The binder covers a patch of the poly-beta-hydroxybutyrate-responsive repressor from Eubacteriales where helices, loops and strands bring together aromatic, aliphatic and charged side chains.

Target sequence: MPEKKNCCCNSKGNKMEKFLEACLLLLLKKQCAHGYGLIEQLEPLGFSPDDMNLSTLYRTLRKMEEKDQVKSSWEAGGGGPKKRVYDITAQGIKDLEEWREIFEFRKKRIEKFLDLYEKQCD

The starting design is a helical minibinder of 76 residues: SEEEELSNLRFFRLFLRMVQEFLQKREERRQRGEEEEEEEEEDLEAIEEAAYEYKNEENQEIMLRLVELLKEERQQ

This is the structural model for those sequences.
């Protein structure tokens, strides 16, 4: 379905950022990671590693930390080249379960839409 | 490995695109006569974080030098 509000490209792109957020919570629940390591893990979820917007990725992780969905720390005590590692929090796990429920609901609605569409093509 | 090298090149290309976006935003702010210091600092921090994560030491050094240059231009 096309969006009725065609000018929302510059309004906080909440749908795409929220999907990325849910995907990051899923990946971080399995294993903590740094931002670089998440790029390839996002590919099975529909993100292209060759076209990943790094600004969006790192901003999303920072916003998730501000919301206490994830936490970060510096690997190896902060000397020399260092990497920030993100890990899911208890709040992040709760939010991820809410996303799971939302996606189950959306899946059922999409399936119903497609079923009705196929009946019209008869 | 060849797979790791391709992944590193991909990340470096994405990093350069990130810097290009930053420079475009800075130019747009300058043309509007605005100073969005908090947003610019957040962008620089994200660029620096990305640079620190790069695994190839030679290219990481180049990326970090670019971050330093971006910070110096901000002071001008």
């Amino acid at each position: 379905m096309p969006e009725k509000k065609n000018c929302c490209c510059n309004s906080k792109g909440n749908k795409m950022e929220k999907f990325l957020e849910a995907c990051l919570l899923l990946l971080l629940k399995k294993q903590c990671a740094h931002g670089y390591g998440l790029i390839e893990q996002l590919e099975p979820l529909g993100f292209s590693p060759d076209d990943m917007n790094l600004s969006t990725l790192y901003r999303t992780l920072r916003k998730m930390e501000e919301k206490d969905q994830v936490k970060s720390s510096w690997e190896a005590g902060g000397g020399g080249p260092k990497k920030r590692v993100y890990d899911i929090t208890a709040q992040g796990i709760k939010d991820l379960e809410e996303w799971r429920e939302i996606f189950e609901f959306r899946k059922k609605r999409i399936e119903k839409f497609l079923d009705l569409y196929e009946k019209q093509c008869d | 490995s060849e797979e790791e090298e391709l992944s590193n090149l991909r990340f470096f290309r994405l990093f350069l695109r990130m810097v290009q976006e930053f420079l475009q935003k800075r130019e747009e702010r300058r043309q509007r006569g605005e100073e969005e210091e908090e947003e610019e600092e957040e962008d620089l921090e994200a660029i620096e974080e990305a640079a620190y994560e790069y695994k190839n030491e030679e290219n990481q050094e180049i990326m970090l030098r670019l971050v330093e240059l971006l910070k110096e231009e901000r002071q001008q």

All structures and effects on binding here are a prediction model's estimates, not measurements. Each candidate is made from, and compared with, the best design so far, called the baseline. Substitutions always refer to the binder.

## Position 46

What does A to I at position 46, in helix 2, do? It is predicted to boost binding greatly and becomes the baseline. Alanine only grazes target Y58, whereas isoleucine packs against Y58, R59 and R62. The larger hydrophobic side chain probably fills space between the ring and the arginine stems.

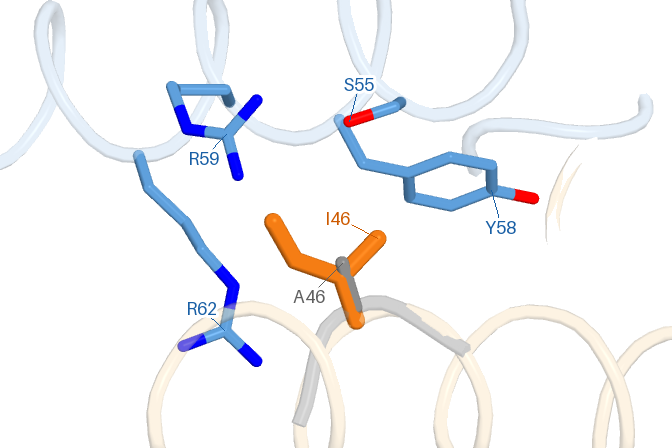
A to I at position 46 near target Y58, R59 and R62, with the old side chain gray, the new orange and the target blue. These views use one predicted model apiece and draw its polar contacts as dashes; some don't hold up in repeat predictions, and the text doesn't count them.

## Positions 13, 14 and 52

How do R to K at position 13, L to E at 14 and Y to F at 52 fare together? The candidate ranks far worse. Lysine loses arginine's salt bridge and hydrogen bond to target D50. Glutamate keeps target L54 but loses M52, placing charge on a hydrophobic patch. Phenylalanine still meets target P81, so the first two substitutions are likelier culprits.

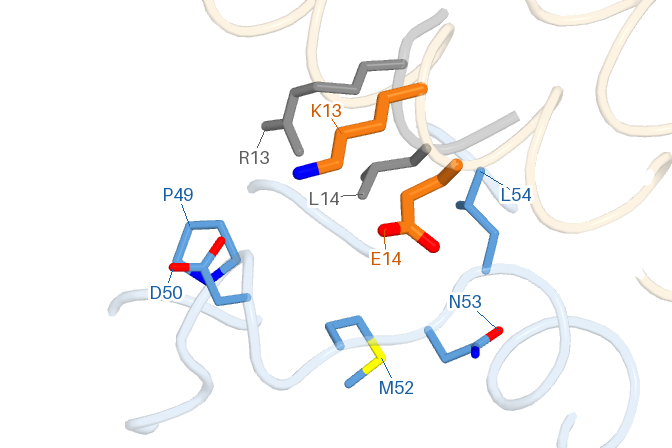
R to K at position 13 and L to E at 14, near target D50, M52 and L54.

## Position 55

What happens with K to Y at loop position 55? This is predicted to be harmful. Tyrosine keeps lysine's contact with target Y36 and adds K83, but binder E49 loses contacts with target Y58, R84 and Y86. Accommodating the ring may disturb helix 2.

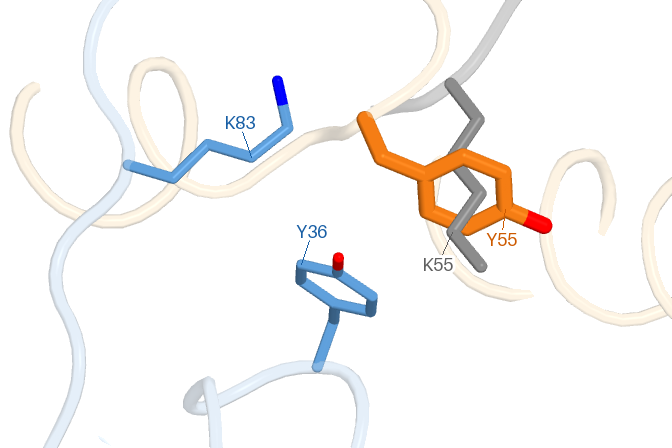
K to Y at position 55, beside target Y36 and K83.

## Positions 15, 55 and 60

What about F to L at position 15, K to G at 55 and Q to I at 60? The combination ranks worse. Position 15 stays at the edge of target L54, and isoleucine sits more closely against target P81. Glycine gives up target Y36 and may loosen the loop, though its share is uncertain.

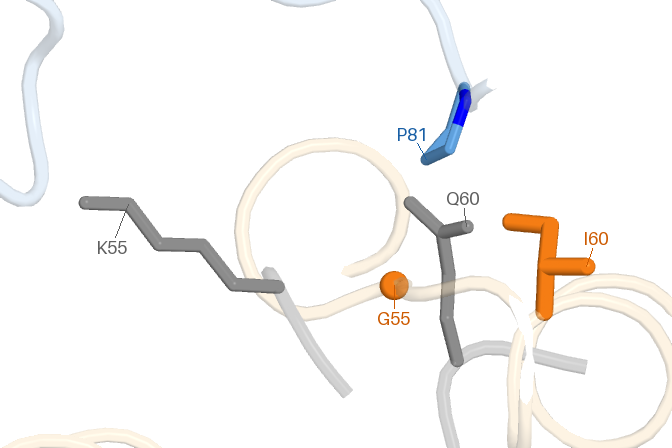
K to G at position 55 and Q to I at 60, with target P81 and the old binder laid onto the new pose.

## Position 52

What comes of Y to A at position 52, in helix 2? It is predicted to be helpful and joins the baseline. Alanine still rests on target P81, which binder L64 now reaches too. Removing the ring may let this target loop settle against the binder.

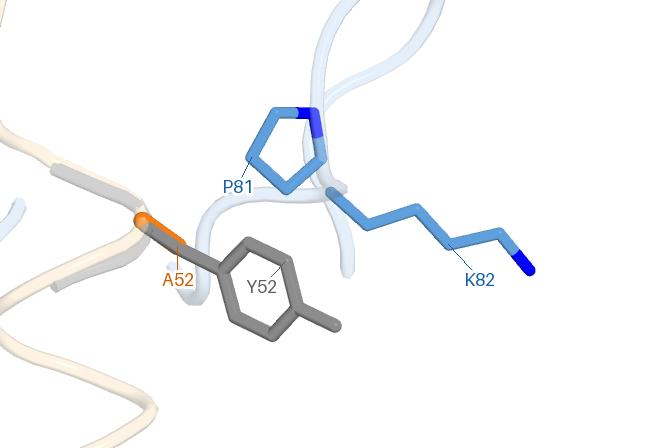
Y to A at position 52, beside target P81 and K82.

## Position 43

Does D to Q at position 43 matter? It is predicted to be harmless but no improvement, so the baseline stands. A salt bridge to target R59 gives way to a hydrogen bond with S55. Binder E42 also loses its bridge to R59, while binder K25 no longer sits near that like charge. These changes may cancel.

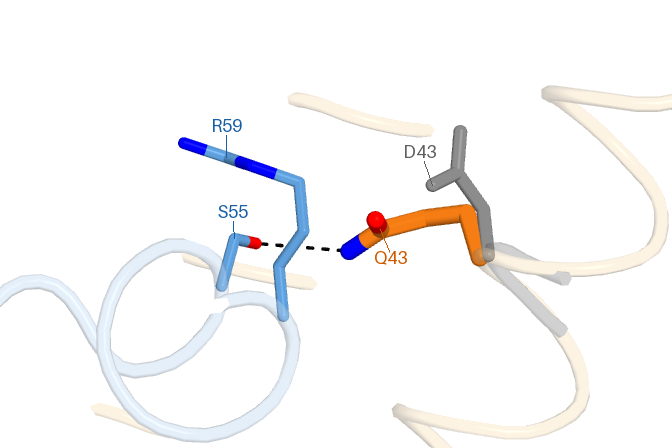
D to Q at position 43, near target S55 and R59.

## Positions 18 and 52

How does M to F at position 18 work with A to V at 52? The pair is predicted to diminish binding. Phenylalanine covers target L54 and S55, as methionine does. Valine adds target K83, but binder Q60 and L64 leave P81. Extra bulk at either site could be responsible.

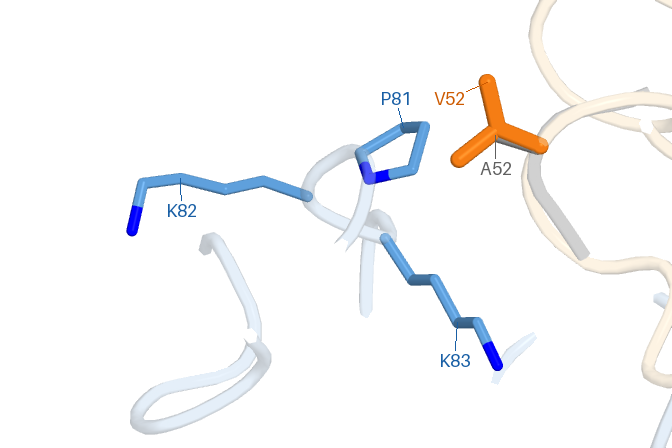
A to V at position 52, near target P81, K82 and K83.

## Position 46 again

What follows from I to T at position 46? The candidate ranks far worse. Threonine keeps target Y58 but loses R59 and R62, and binder M18 and E42 each lose a contact. Being shorter and more polar, it presumably fills the site poorly, much like alanine.

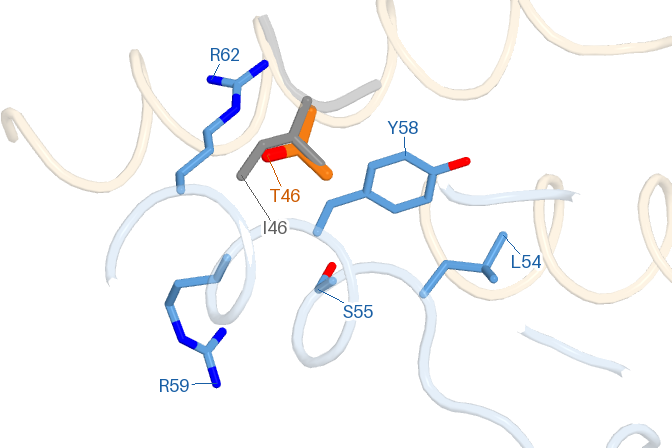
I to T at position 46, near target Y58, R59 and R62.

## Positions 10, 49 and 50

What is the effect of R to M at position 10, E to I at 49 and A to E at 50? Together they are predicted to be severely damaging. The model cannot place this binder reliably, so its contacts are unknown. The substitutions remove charges that pair with target E40, D50, R62 and R84, and add a larger, charged residue beside Y58. Any could contribute.

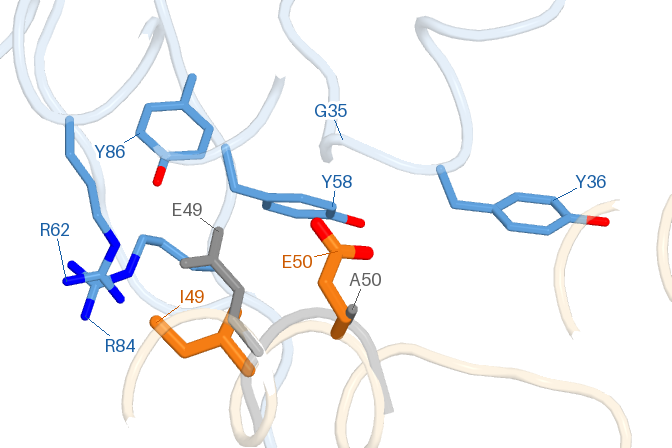
E to I at position 49 and A to E at 50, laid onto the earlier pose near target Y58, R62, R84 and Y86.

## Position 10

How does R to T at position 10, in helix 1, fare? It ranks worse. Arginine forms salt bridges with target E40 and D50 and lies against P49, while threonine only brushes P49 and D50. This acidic patch appears to favor a long, positive side chain.

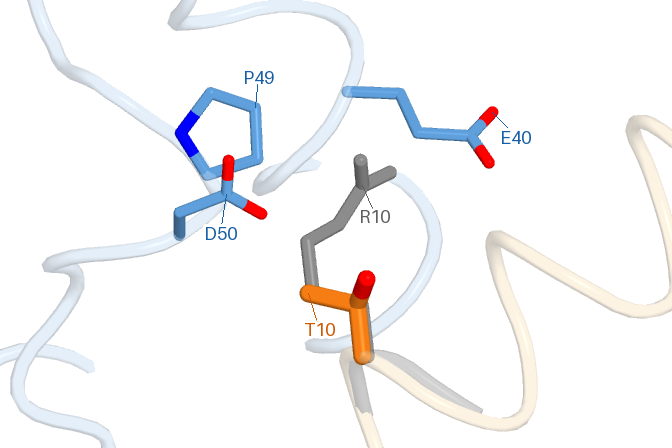
R to T at position 10, near target E40, P49 and D50.

## Positions 45 and 49

What do E to D at position 45 and E to Q at 49 change? They are predicted to be tolerated, without gain, and are not kept. The shorter aspartate loses the salt bridge to target R62. Glutamine gives up bridges to R62 and R84, yet packs on Y58 and R84 and hydrogen-bonds to R62 and Y86. Shape and hydrogen bonding may matter more here than charge.

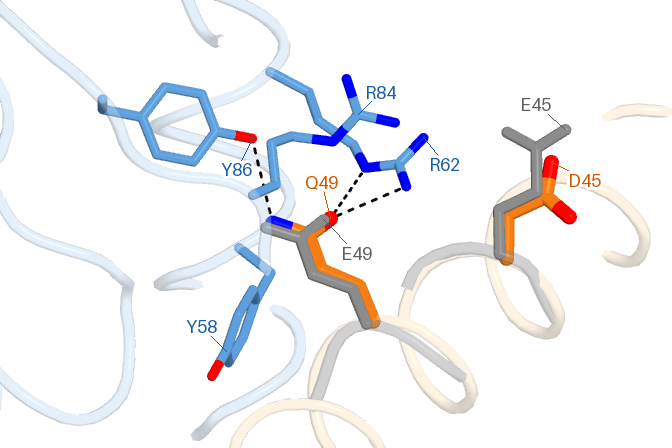
E to D at position 45 and E to Q at 49, near target Y58, R62, R84 and Y86.

## Positions 8 and 55

And N to V at position 8 with K to L at 55? This pairing is predicted to be harmful. Valine cannot make asparagine's hydrogen bond to target Y36, although binder S7 gains one. Leucine preserves packing on Y36, while binder A52 loses target P81. These mixed changes point to no single cause.

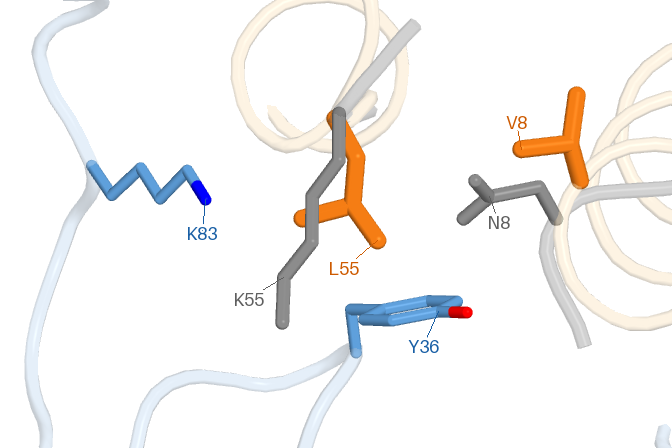
N to V at position 8 and K to L at 55, near target Y36 and K83.

## Position 42

What does E to Y at position 42 bring? It ranks about the same, so the baseline stays. Glutamate bridges to target R59 but lies near the similarly charged E66. Tyrosine instead leans on R59 and R62, apparently an even trade.

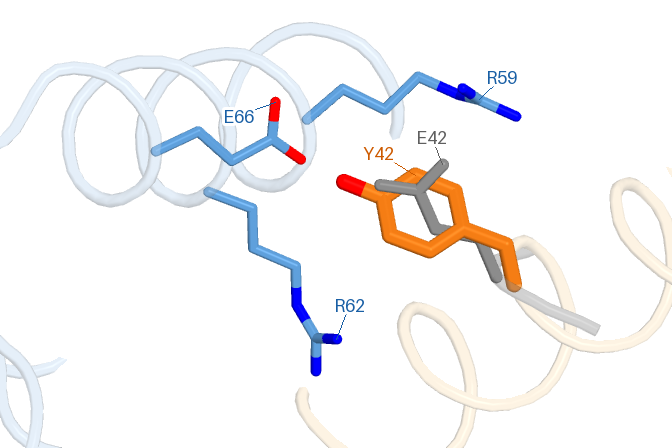
E to Y at position 42, near target R59, R62 and E66.

## Positions 10 and 13

What happens with R to N at position 10 and R to S at 13? Binding is predicted to diminish. Asparagine hydrogen-bonds to the backbone of target P49 and serine has no lasting contact, so both positions lose their salt bridges. Binder R17 picks up target D50 and D51, seemingly without making up the loss.

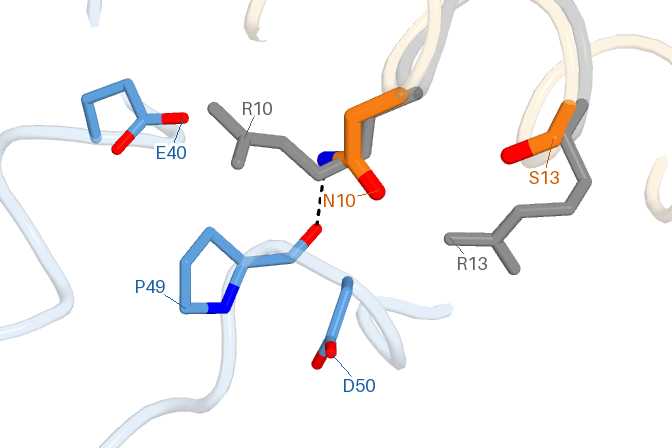
R to N at position 10 and R to S at 13, near target E40, P49 and D50.

## Position 52 again

Does A to T at position 52 make a difference? It is predicted to be harmless, with no benefit, and alanine stays. Both residues rest on target P81, suggesting room for a modestly larger side chain.

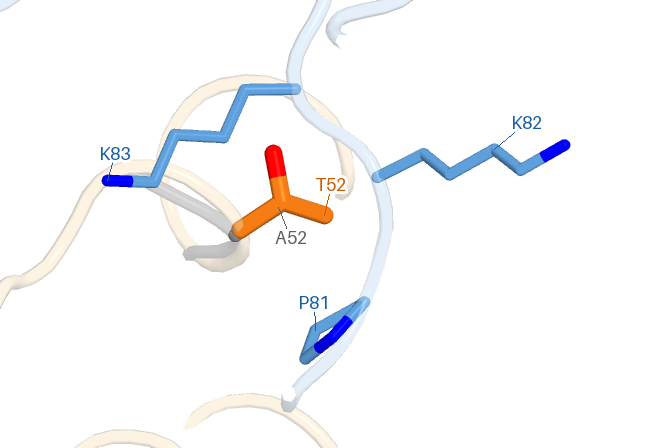
A to T at position 52, near target P81, K82 and K83.

## Position 15

How about F to I at position 15? The ranking hardly moves, and the baseline is unchanged. Both hydrophobic residues only skim target L54. Binder N8 loses its hydrogen bond to target Y36 at no apparent cost.

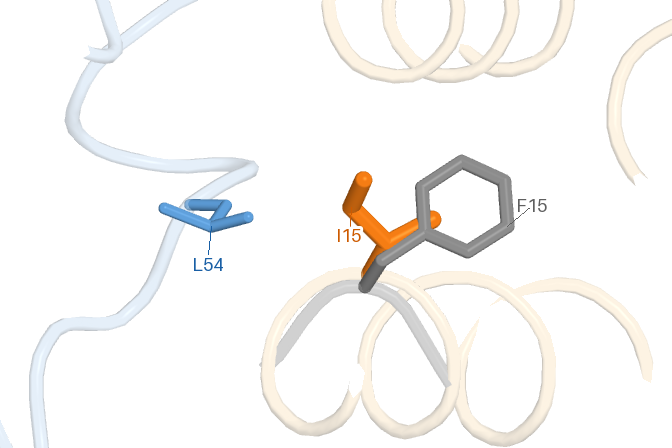
F to I at position 15, near target L54.

## Positions 36, 53 and 55

What results from E to N at position 36, E to D at 53 and K to N at 55? The set is predicted to be advantageous and becomes the baseline. Binder position 36 stays off the interface. Aspartate retains glutamate's packing and its hydrogen bonds to target Y58 and the backbone of G35 and Y36. Asparagine 55 trades packing on Y36 for a hydrogen bond to target K83, and removes a positive charge near that lysine. That may help, but no substitution is isolated.

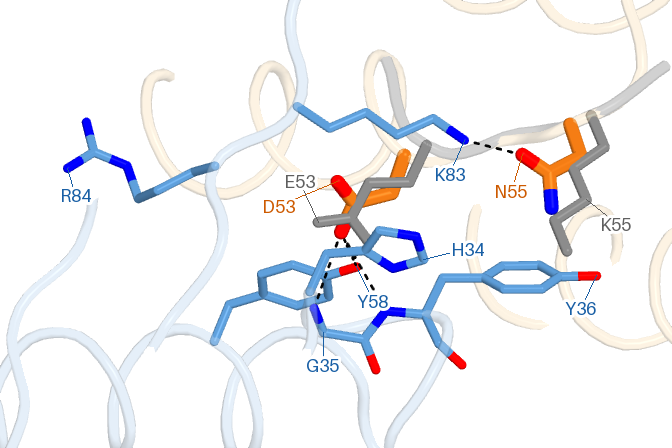
E to D at position 53 and K to N at 55, near target G35, Y36, Y58 and K83.

## Positions 43 and 54

How does D to Q at position 43 fare alongside Y to S at 54? The candidate ranks better, and both are kept. Glutamine replaces the salt bridge to target R59 with hydrogen bonds to S55 and R59. Serine, in the binder's loop, drops tyrosine's faint contact with target Y36. Glutamine alone is neutral on an earlier baseline, so the gain may depend on serine or the altered surroundings.

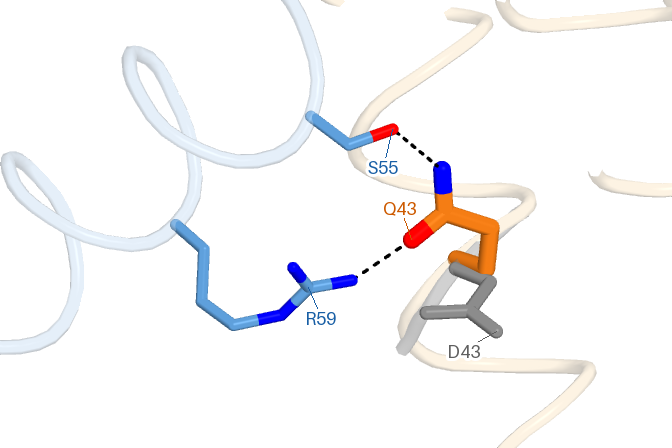
D to Q at position 43, near target S55 and R59.

This last candidate is the best overall, ranking far better than the start with a confidently predicted interface: SEEEELSNLRFFRLFLRMVQEFLQKREERRQRGEENEEEEEEQLEIIEEAAADSNNEENQEIMLRLVELLKEERQQ

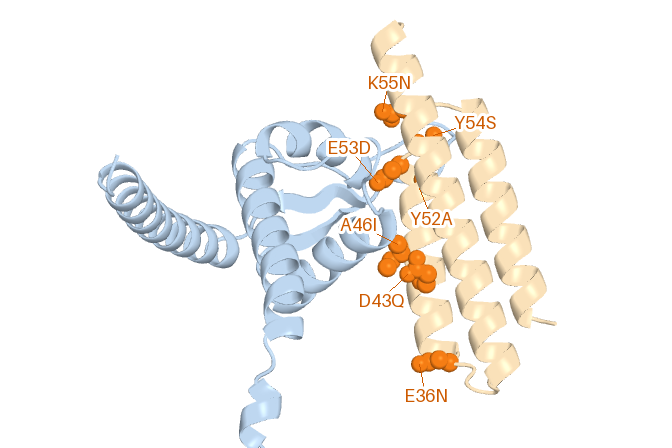
The final complex, with the target pale blue, the binder pale orange and side chains that differ from the start as orange spheres.

## What this target wants

The predictions most clearly favor a sizable hydrophobic residue at binder position 46, against target Y58, R59 and R62, and arginine at 10, facing target E40 and D50. A small residue at 52 suits target P81.

The modelled interface also rests on binder F11, L14 and M18 around target L54, and on an acid at 53 that hydrogen-bonds to the backbone of target G35 and Y36. Position 49 accepts glutamate or glutamine among target Y58, R62, R84 and Y86. Polar residues at 43, 54 and 55 are favored as parts of combinations, while 15 and 42 tolerate the alternatives tried.

The predictions argue against alanine or threonine at 46, short neutral residues at 10 and tyrosine at 52 or 55. Less certainly, they disfavor a charge at 14 and the loss of arginine at 13.